# Mutating a minibinder against an L,D-transpeptidase domain

The target is an L,D-transpeptidase catalytic domain-containing protein from Pseudomonadota, possibly shown as a single domain.

Target sequence: MLKKFIAIGLIAMTTTASAYYDDDYAPFPRRISTGNIIKVDLGKLAWAAYDDAGYLVRWGRASGGKKYCPDIGRGCRTVTGTYTIYRKQGPGCKSSRFPVGRGGAPMPYCMHFKGGYALHGGQVPGYNASHGCIRLHYGDAEWLNQDFVRVGSTRVNIKY

Starting minibinder, 63 residues: MKYTEEDYEKFYKMFYKLRLKEFIQLGGNPDDPKQFAKFMKRFERFMKELKQYYDENGYEPDQ

Backbone model:
């Protein structure tokens, strides 16, 4: 599909065509020893999905929690470590925490892994920008939610 | 609670803006009629799925 062609977009790189560098080379190993996992590297602003056999099947850009959130007066980095995804909801998933004091912001295709932390579809601006959740491009979040993640089984590993 | 026509219009406007921004960010050309038609078809499918989700699961509007 056309979205996959843009995998890298920072070449001559000052063009308006892309805010991302997304070439054919994934910033993740092609194979790992233990699969059924989503690897999220927020230092590289990227994620990768590995099938049950440990093969890289898809990767993309990510935006996780920023160092400090002025609106709540504290740090808001995404928790790191390895967790099992324990809940997912479809396109209408909403945050219960934000906006503050009101129902919540849309979190299409949310996949919760620890407390209120989730991966979901949203804006991926090329830097860590969230209150703690991991934002993925909408098509990537949809694919993970609908085609990859098995609740109670698929893990996510998060680092900075 | 029921997902109303006003709720649909609100989410349509919001998600159209966000998903068009993403389309452009990912190298899409909204001035190309074929690319834009493909974007719109995918976007309208998302909006249809969103309505179906709220019809099946309920909707809690902001209070």
């Amino acid at each position: 599909m056309l979205k996959k062609f843009i995998a890298i977009g920072l070449i001559a790189m000052t063009t308006t065509a892309s805010a991302y560098y997304d070439d054919d080379y994934a910033p993740f190993p092609r194979r790992i020893s233990t699969g059924n996992i989503i690897k999220v590297d927020l230092g590289k602003l990227a994620w990768a999905a590995y099938d049950d056999a440990g093969y890289l099947v898809r990767w993309g850009r990510a935006s996780g929690g920023k160092k400090y959130c002025p609106d709540i007066g504290r740090g808001c980095r995404t928790v790191t470590g390895t967790y099992t995804i324990y809940r997912k909801q479809g396109p209408g998933c909403k945050s219960s925490r934000f906006p503050v004091g009101r129902g919540g912001a849309p979190m299409p295709y949310c996949m919760h892994f620890k407390g209120g932390y989730a991966l979901h579809g949203g804006q991926v601006p090329g830097y860590n920008a969230s209150h703690g959740c991991i934002r993925l491009h909408y098509g990537d979040a949809e694919w993970l939610n609908q085609d990859f993640v098995r609740v109670g089984s698929t893990r996510v590993n998060i680092k900075y | 609670m029921k997902y109303t026509e006003e709720d649909y219009e609100k989410f349509y406007k919001m998600f159209y803006k966000l998903r068009l921004k993403e389309f452009i960010q990912l190298g899409g050309n909204p001035d190309d009629p074929k690319q834009f038609a493909k974007f719109m078809k995918r976007f309208e499918r998302f909006m249809k799925e969103l309505k179906q989700y709220y019809d099946e699961n309920g909707y809690e509007p902001d209070q």

The site consists mostly of target loops, including Gln89 to Lys94, Pro106 to Tyr109, Gly122 to Pro125 and His137, beside a helix bearing Tyr138 and Glu142. All structures here are models, and all effects on binding are computed estimates, untested by experiment.

Each trial mutates the template, the best design so far, and is compared with it. Mutations always refer to the binder.

## p.Arg19Phe and p.Arg42Lys

In the binder's first helix, Arg19 rests against target Tyr138, while Arg42 in the second helix has no lasting contact. What do phenylalanine and lysine bring?

Predicted binding is about the same, so the template stays. Phe19 still meets Tyr138, and Lys42 remains unengaged. Binder Leu18 also reaches Tyr138, and binder Arg45 gains a salt bridge to target Glu142, without net benefit.

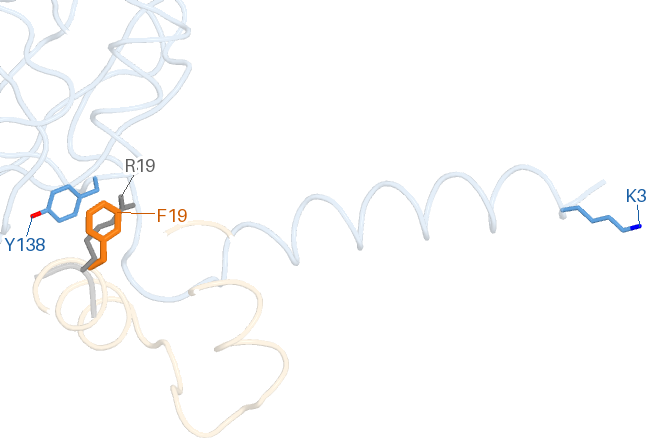
The p.Arg19Phe mutation with target Lys3 and Tyr138, showing the old side chain in gray, the new in orange and target residues in blue. The close-ups each come from a single predicted structure, whose polar contacts are dashed; the text counts only contacts that most of the models share.

## p.Glu22Arg

Glu22, in the first helix, lies against target His137 and Tyr138, hydrogen-bonding to the histidine and to the tyrosine's backbone. Can arginine stand in?

The mutation is predicted to be severely damaging, and the binder cannot be placed reliably. Arginine donates hydrogen bonds where glutamate accepts them, which probably mismatches these partners.

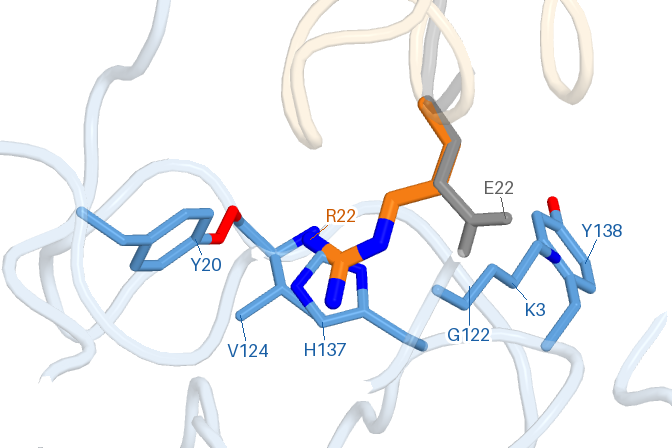
The p.Glu22Arg variant overlaid on the template's pose, near target His137 and Tyr138.

## p.Gln25Asn

Further along that helix, Gln25 hydrogen-bonds to the backbone of target Val124. What happens if its side chain loses one carbon?

Predicted binding is far weaker, with no trustworthy arrangement of the complex. Asparagine keeps the amide but may be too short to deliver it.

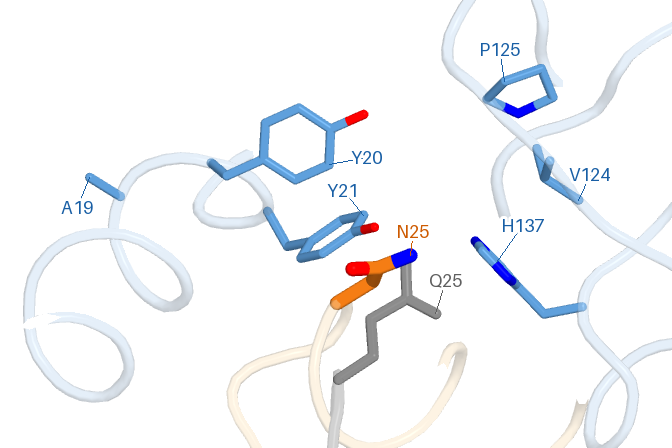
The p.Gln25Asn mutation near target Val124, Pro125 and His137.

## p.Glu22Leu

Could leucine take over Glu22's place against target His137 and Tyr138?

The predicted effect is strongly negative, and the binder's position becomes uncertain. Leucine's side chain cannot hydrogen-bond, so nonpolar contact alone seems insufficient here.

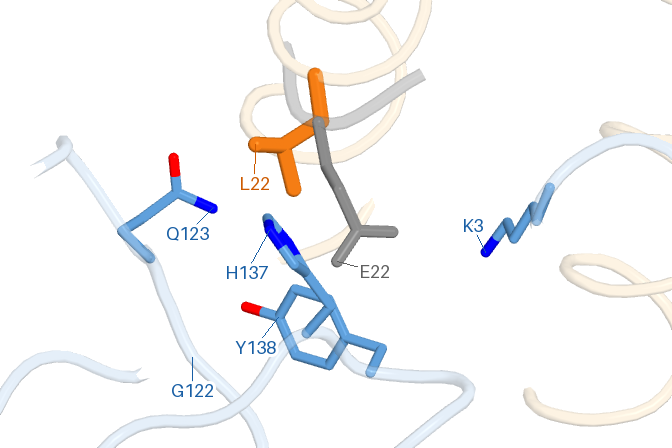
The p.Glu22Leu variant superimposed on the template's pose, beside target His137 and Tyr138.

## p.Phe15Tyr

Phe15, in the first helix, sits against target Pro106 and Pro108. How does an added hydroxyl fare?

It is predicted to strengthen binding, and this design becomes the template. Tyr15 keeps Pro108, but both it and binder Met14 lose touch with Pro106. Aromatic rings generally suit proline, yet these contacts do not explain the gain.

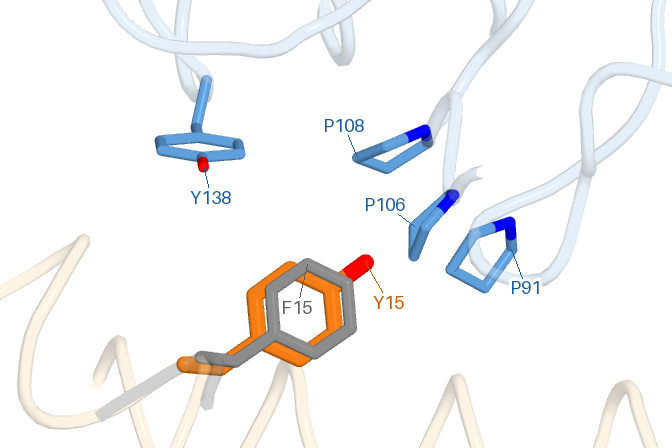
The p.Phe15Tyr mutation with target Pro91, Pro106, Pro108 and Tyr138.

## p.Glu5Lys

Glu5, early in the first helix, makes no persistent target contact. Does reversing its charge matter?

The mutation is predicted to be tolerated, and the template is unchanged. Lys5 also stays clear of the target, which likely explains the indifference. Elsewhere, binder Tyr54 loses its hydrogen bond to target Gly92 at no evident cost.

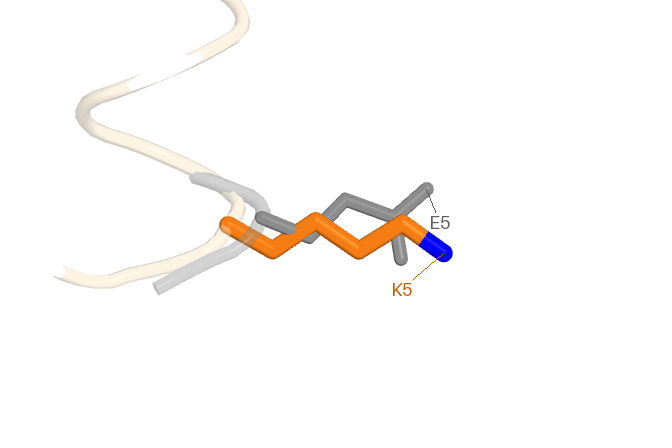
The p.Glu5Lys mutation, with no target residue near enough to draw.

## p.Glu22Tyr and p.Asp62Lys

Glu22 bonds to target His137 and Tyr138, while Asp62 in the binder's tail only grazes target Arg102 and Gly104 in this template. What follows from tyrosine and lysine?

The pair is predicted to weaken binding drastically, leaving no dependable model of the complex. Losing Glu22 could be enough, judging from earlier trials, although lysine's contribution cannot be separated.

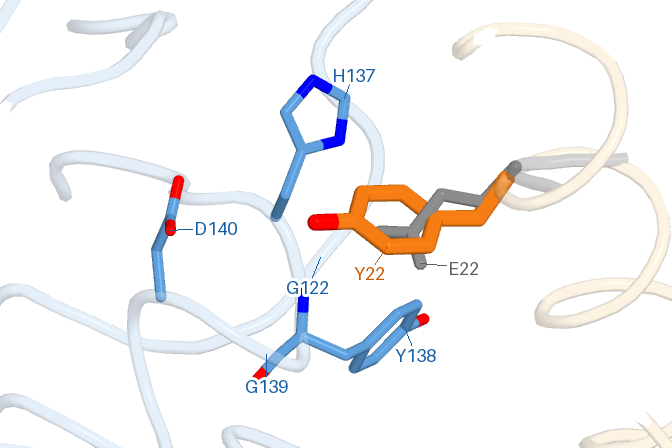
The p.Glu22Tyr mutation laid onto the template's pose, near target His137, Tyr138 and Gly139.

## p.Glu49Pro

Glu49, in the second helix, hydrogen-bonds to target Tyr109 but sits near the similarly charged target Glu142. Is proline a useful exchange?

Predicted binding is much weaker, and no convincing placement emerges. Proline removes the repulsion but also the hydrogen bond, and it probably distorts the helix because its backbone lacks an amide hydrogen.

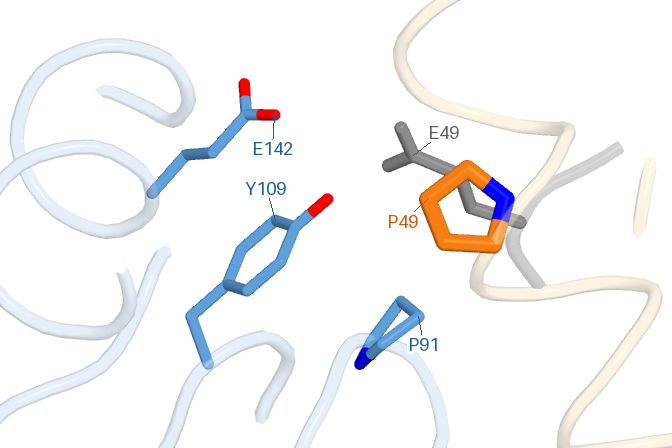
The p.Glu49Pro variant overlaid on the template's pose, with target Pro91, Tyr109 and Glu142.

## p.Tyr54Thr

Tyr54, in the second helix, covers target Gly92 and hydrogen-bonds to its backbone. Will threonine's hydroxyl serve?

The predicted effect is sharply negative, with the binding geometry unresolved. Threonine is probably too short to cover the glycine. Since the hydrogen bond vanished harmlessly with p.Glu5Lys, the ring may matter more.

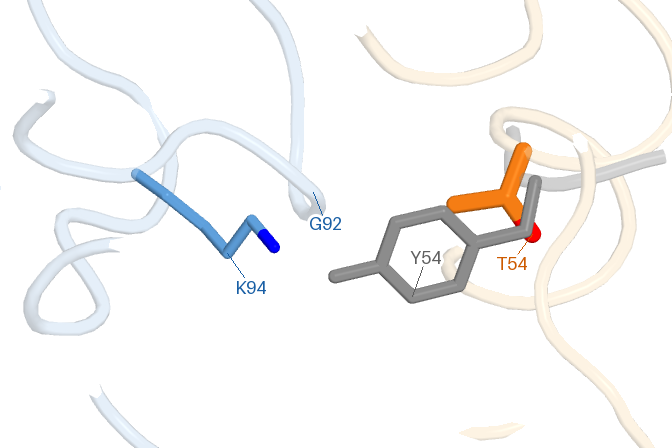
The p.Tyr54Thr mutation beside target Gly92 and Lys94.

## p.Pro61Tyr

Pro61, in the tail, just brushes target Lys94. What does a large aromatic side chain do there?

It is predicted to weaken binding, so the template stands. Tyr61 finds no stable partner. Binder Tyr59 and Asp62 now meet target Lys94 and Ser96, respectively, but binder Tyr53 loses target Gly90 and Pro91. Removing the rigid proline may rearrange the tail at the helix's expense.

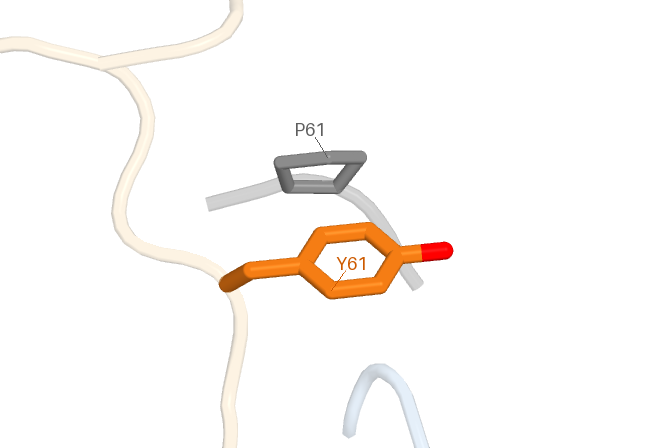
The p.Pro61Tyr mutation, with the old binder laid onto the new pose and no target residue close enough to show.

## p.Arg19Met and p.Tyr53Trp

Arg19 leans on target Tyr138. Tyr53, in the second helix, hydrogen-bonds to target Gln89 and lies along Gly90, Pro91 and Gly92. How do methionine and tryptophan compare?

Together they are predicted to be advantageous, and both enter the template. Met19 retains Tyr138, while Trp53 spans Gln89 through Gly92 without the hydrogen bond. Flexible methionine may fit the tyrosine well, and a broad ring may suit the glycine-rich loop, but this trial cannot divide the credit.

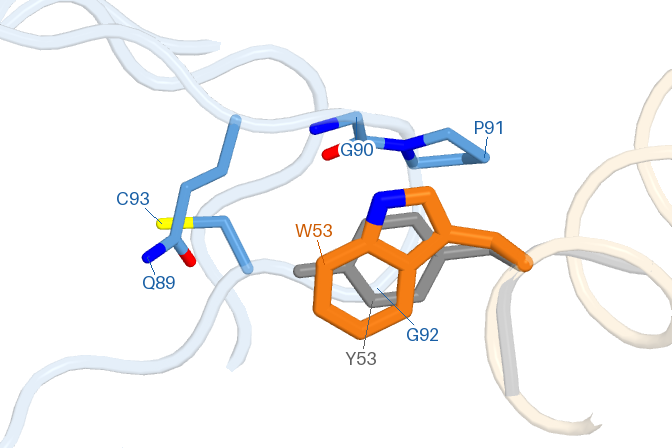
The p.Tyr53Trp mutation along target Gln89 to Cys93, with the old binder superimposed on the new pose.

## p.Asp62Gly

In this template, Asp62 forms a salt bridge with target Lys94. What if its side chain is removed?

Predicted binding hardly changes, and the template keeps aspartate. Gly62 only skims target Arg102 and Gly103. An exposed salt bridge on a mobile tail probably contributes little.

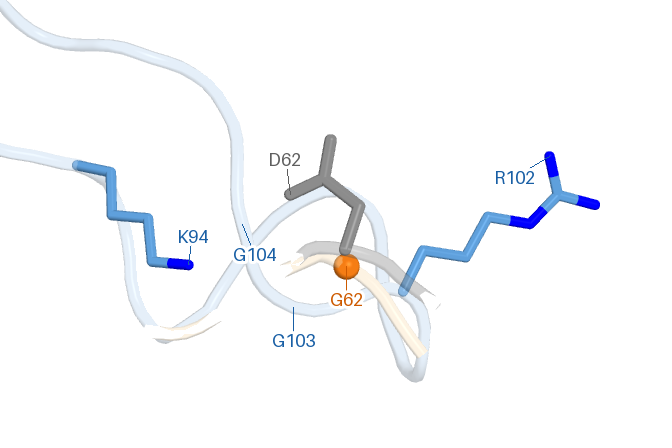
The p.Asp62Gly mutation with target Lys94, Arg102, Gly103 and Gly104.

## p.Glu22Asn and p.Phe46Leu

Glu22 engages target His137 and Tyr138, and Phe46 in the second helix nestles against target Pro91, Pro108 and Tyr109. Can the smaller asparagine and leucine do these jobs?

The combination is predicted to be highly damaging, and the model cannot settle the binder's position. Asparagine lacks glutamate's reach and charge, and leucine lacks phenylalanine's flat face. Either loss could be responsible.

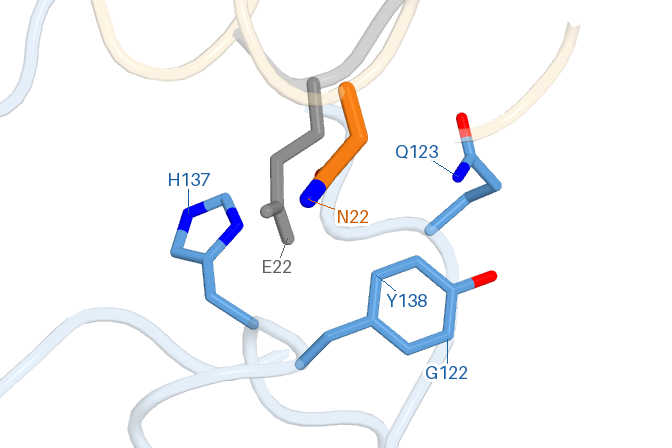
The p.Glu22Asn mutation placed on the template's pose, near target His137 and Tyr138.

## p.Tyr12Ile and p.Leu50Tyr

Tyr12, in the first helix, has no regular target partner, whereas Leu50 in the second touches target Pro91. What comes of isoleucine and tyrosine?

Predicted binding is far weaker, without a credible docked arrangement. Tyr50 may crowd the target loop, or Ile12 may disturb the binder's fold, but neither is tested alone.

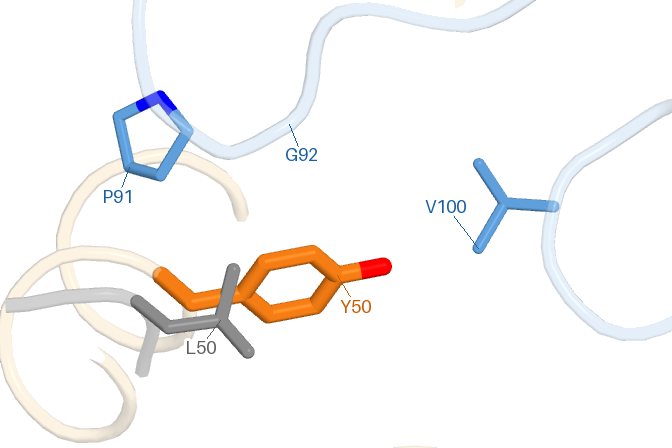
The p.Leu50Tyr mutation near target Pro91, Gly92 and Val100.

## p.Phe11Asp

Phe11, in the first helix, also lacks a sustained target contact. Does a small acidic residue make a difference?

The predicted effect is positive, and Asp11 joins the template. It makes no steady contact either, so the interface offers no explanation for the gain.

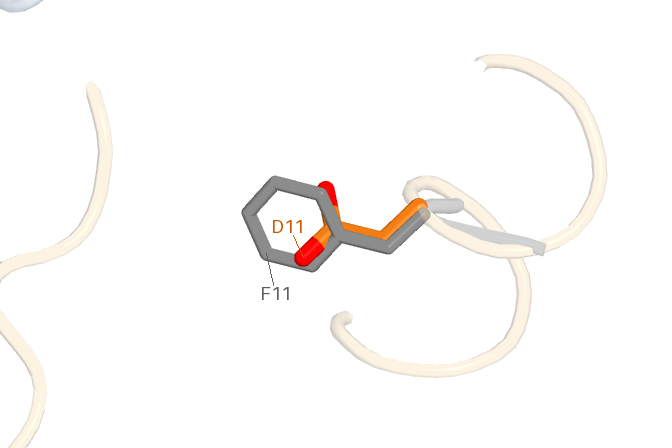
The p.Phe11Asp mutation, too far from the target for any of its residues to be drawn.

## p.Trp53Tyr

Trp53 stretches along target Gln89 to Gly92. What happens when tyrosine returns?

The reversal is predicted to be tolerated, and the template retains tryptophan. Tyr53 covers Gly90 through Gly92 but misses Gln89. Either ring appears adequate, suggesting that Met19 supplied the earlier paired gain, though Asp11 is now present too.

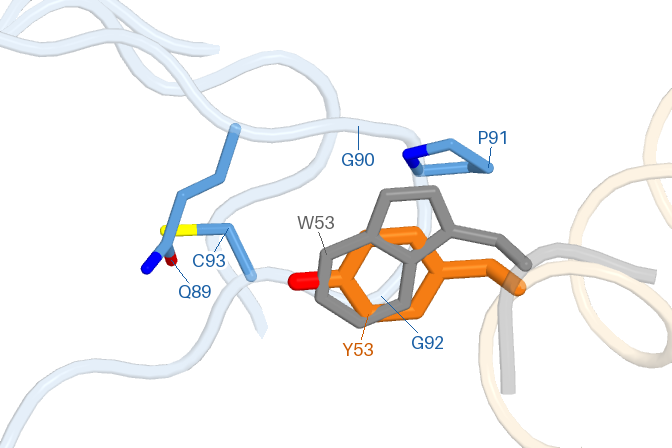
The p.Trp53Tyr mutation beside target Gln89 to Cys93.

## What this target wants from a binder

The best design carries p.Phe11Asp, p.Phe15Tyr, p.Arg19Met and p.Tyr53Trp. Its predicted binding is far stronger than the starting design's, and its interface is modeled with confidence.

Final sequence: MKYTEEDYEKDYKMYYKLMLKEFIQLGGNPDDPKQFAKFMKRFERFMKELKQWYDENGYEPDQ

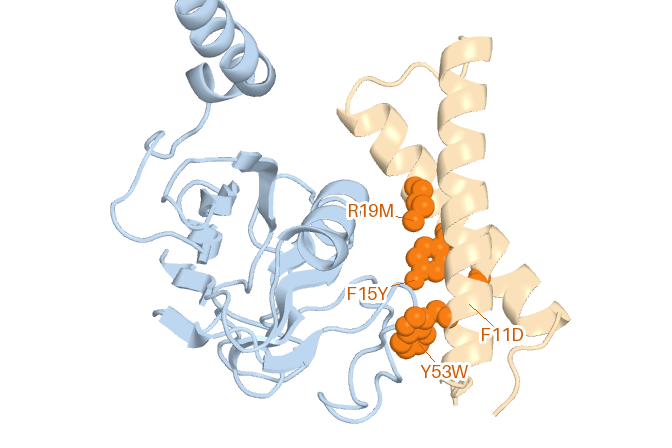
The final complex, with the target in pale blue, the binder in pale orange and side chains that differ from the start as orange spheres.

On the binder's first helix, the predictions favor precise polar contacts: glutamate at 22 for target His137 and Tyr138, and glutamine at 25 to reach the Val124 backbone. Around them, binder Met14, Leu18, Met19 and Leu26 meet target Pro106, Gln123, Tyr138 and His137, respectively. Tyr15 and Asp11 are also favored, although neither holds a steady target contact in the final model.

On the second helix, the predictions favor broad, nonpolar surfaces against the target's prolines and glycines: tryptophan or tyrosine at 53 and tyrosine at 54, supported by Phe46 and Leu50, which are only ever mutated in pairs with other positions.

The predictions argue against replacing Glu22, shortening Gln25 or Tyr54, putting proline at helical position 49, or exchanging Pro61 for tyrosine. Binder positions 5 and 62 appear more forgiving.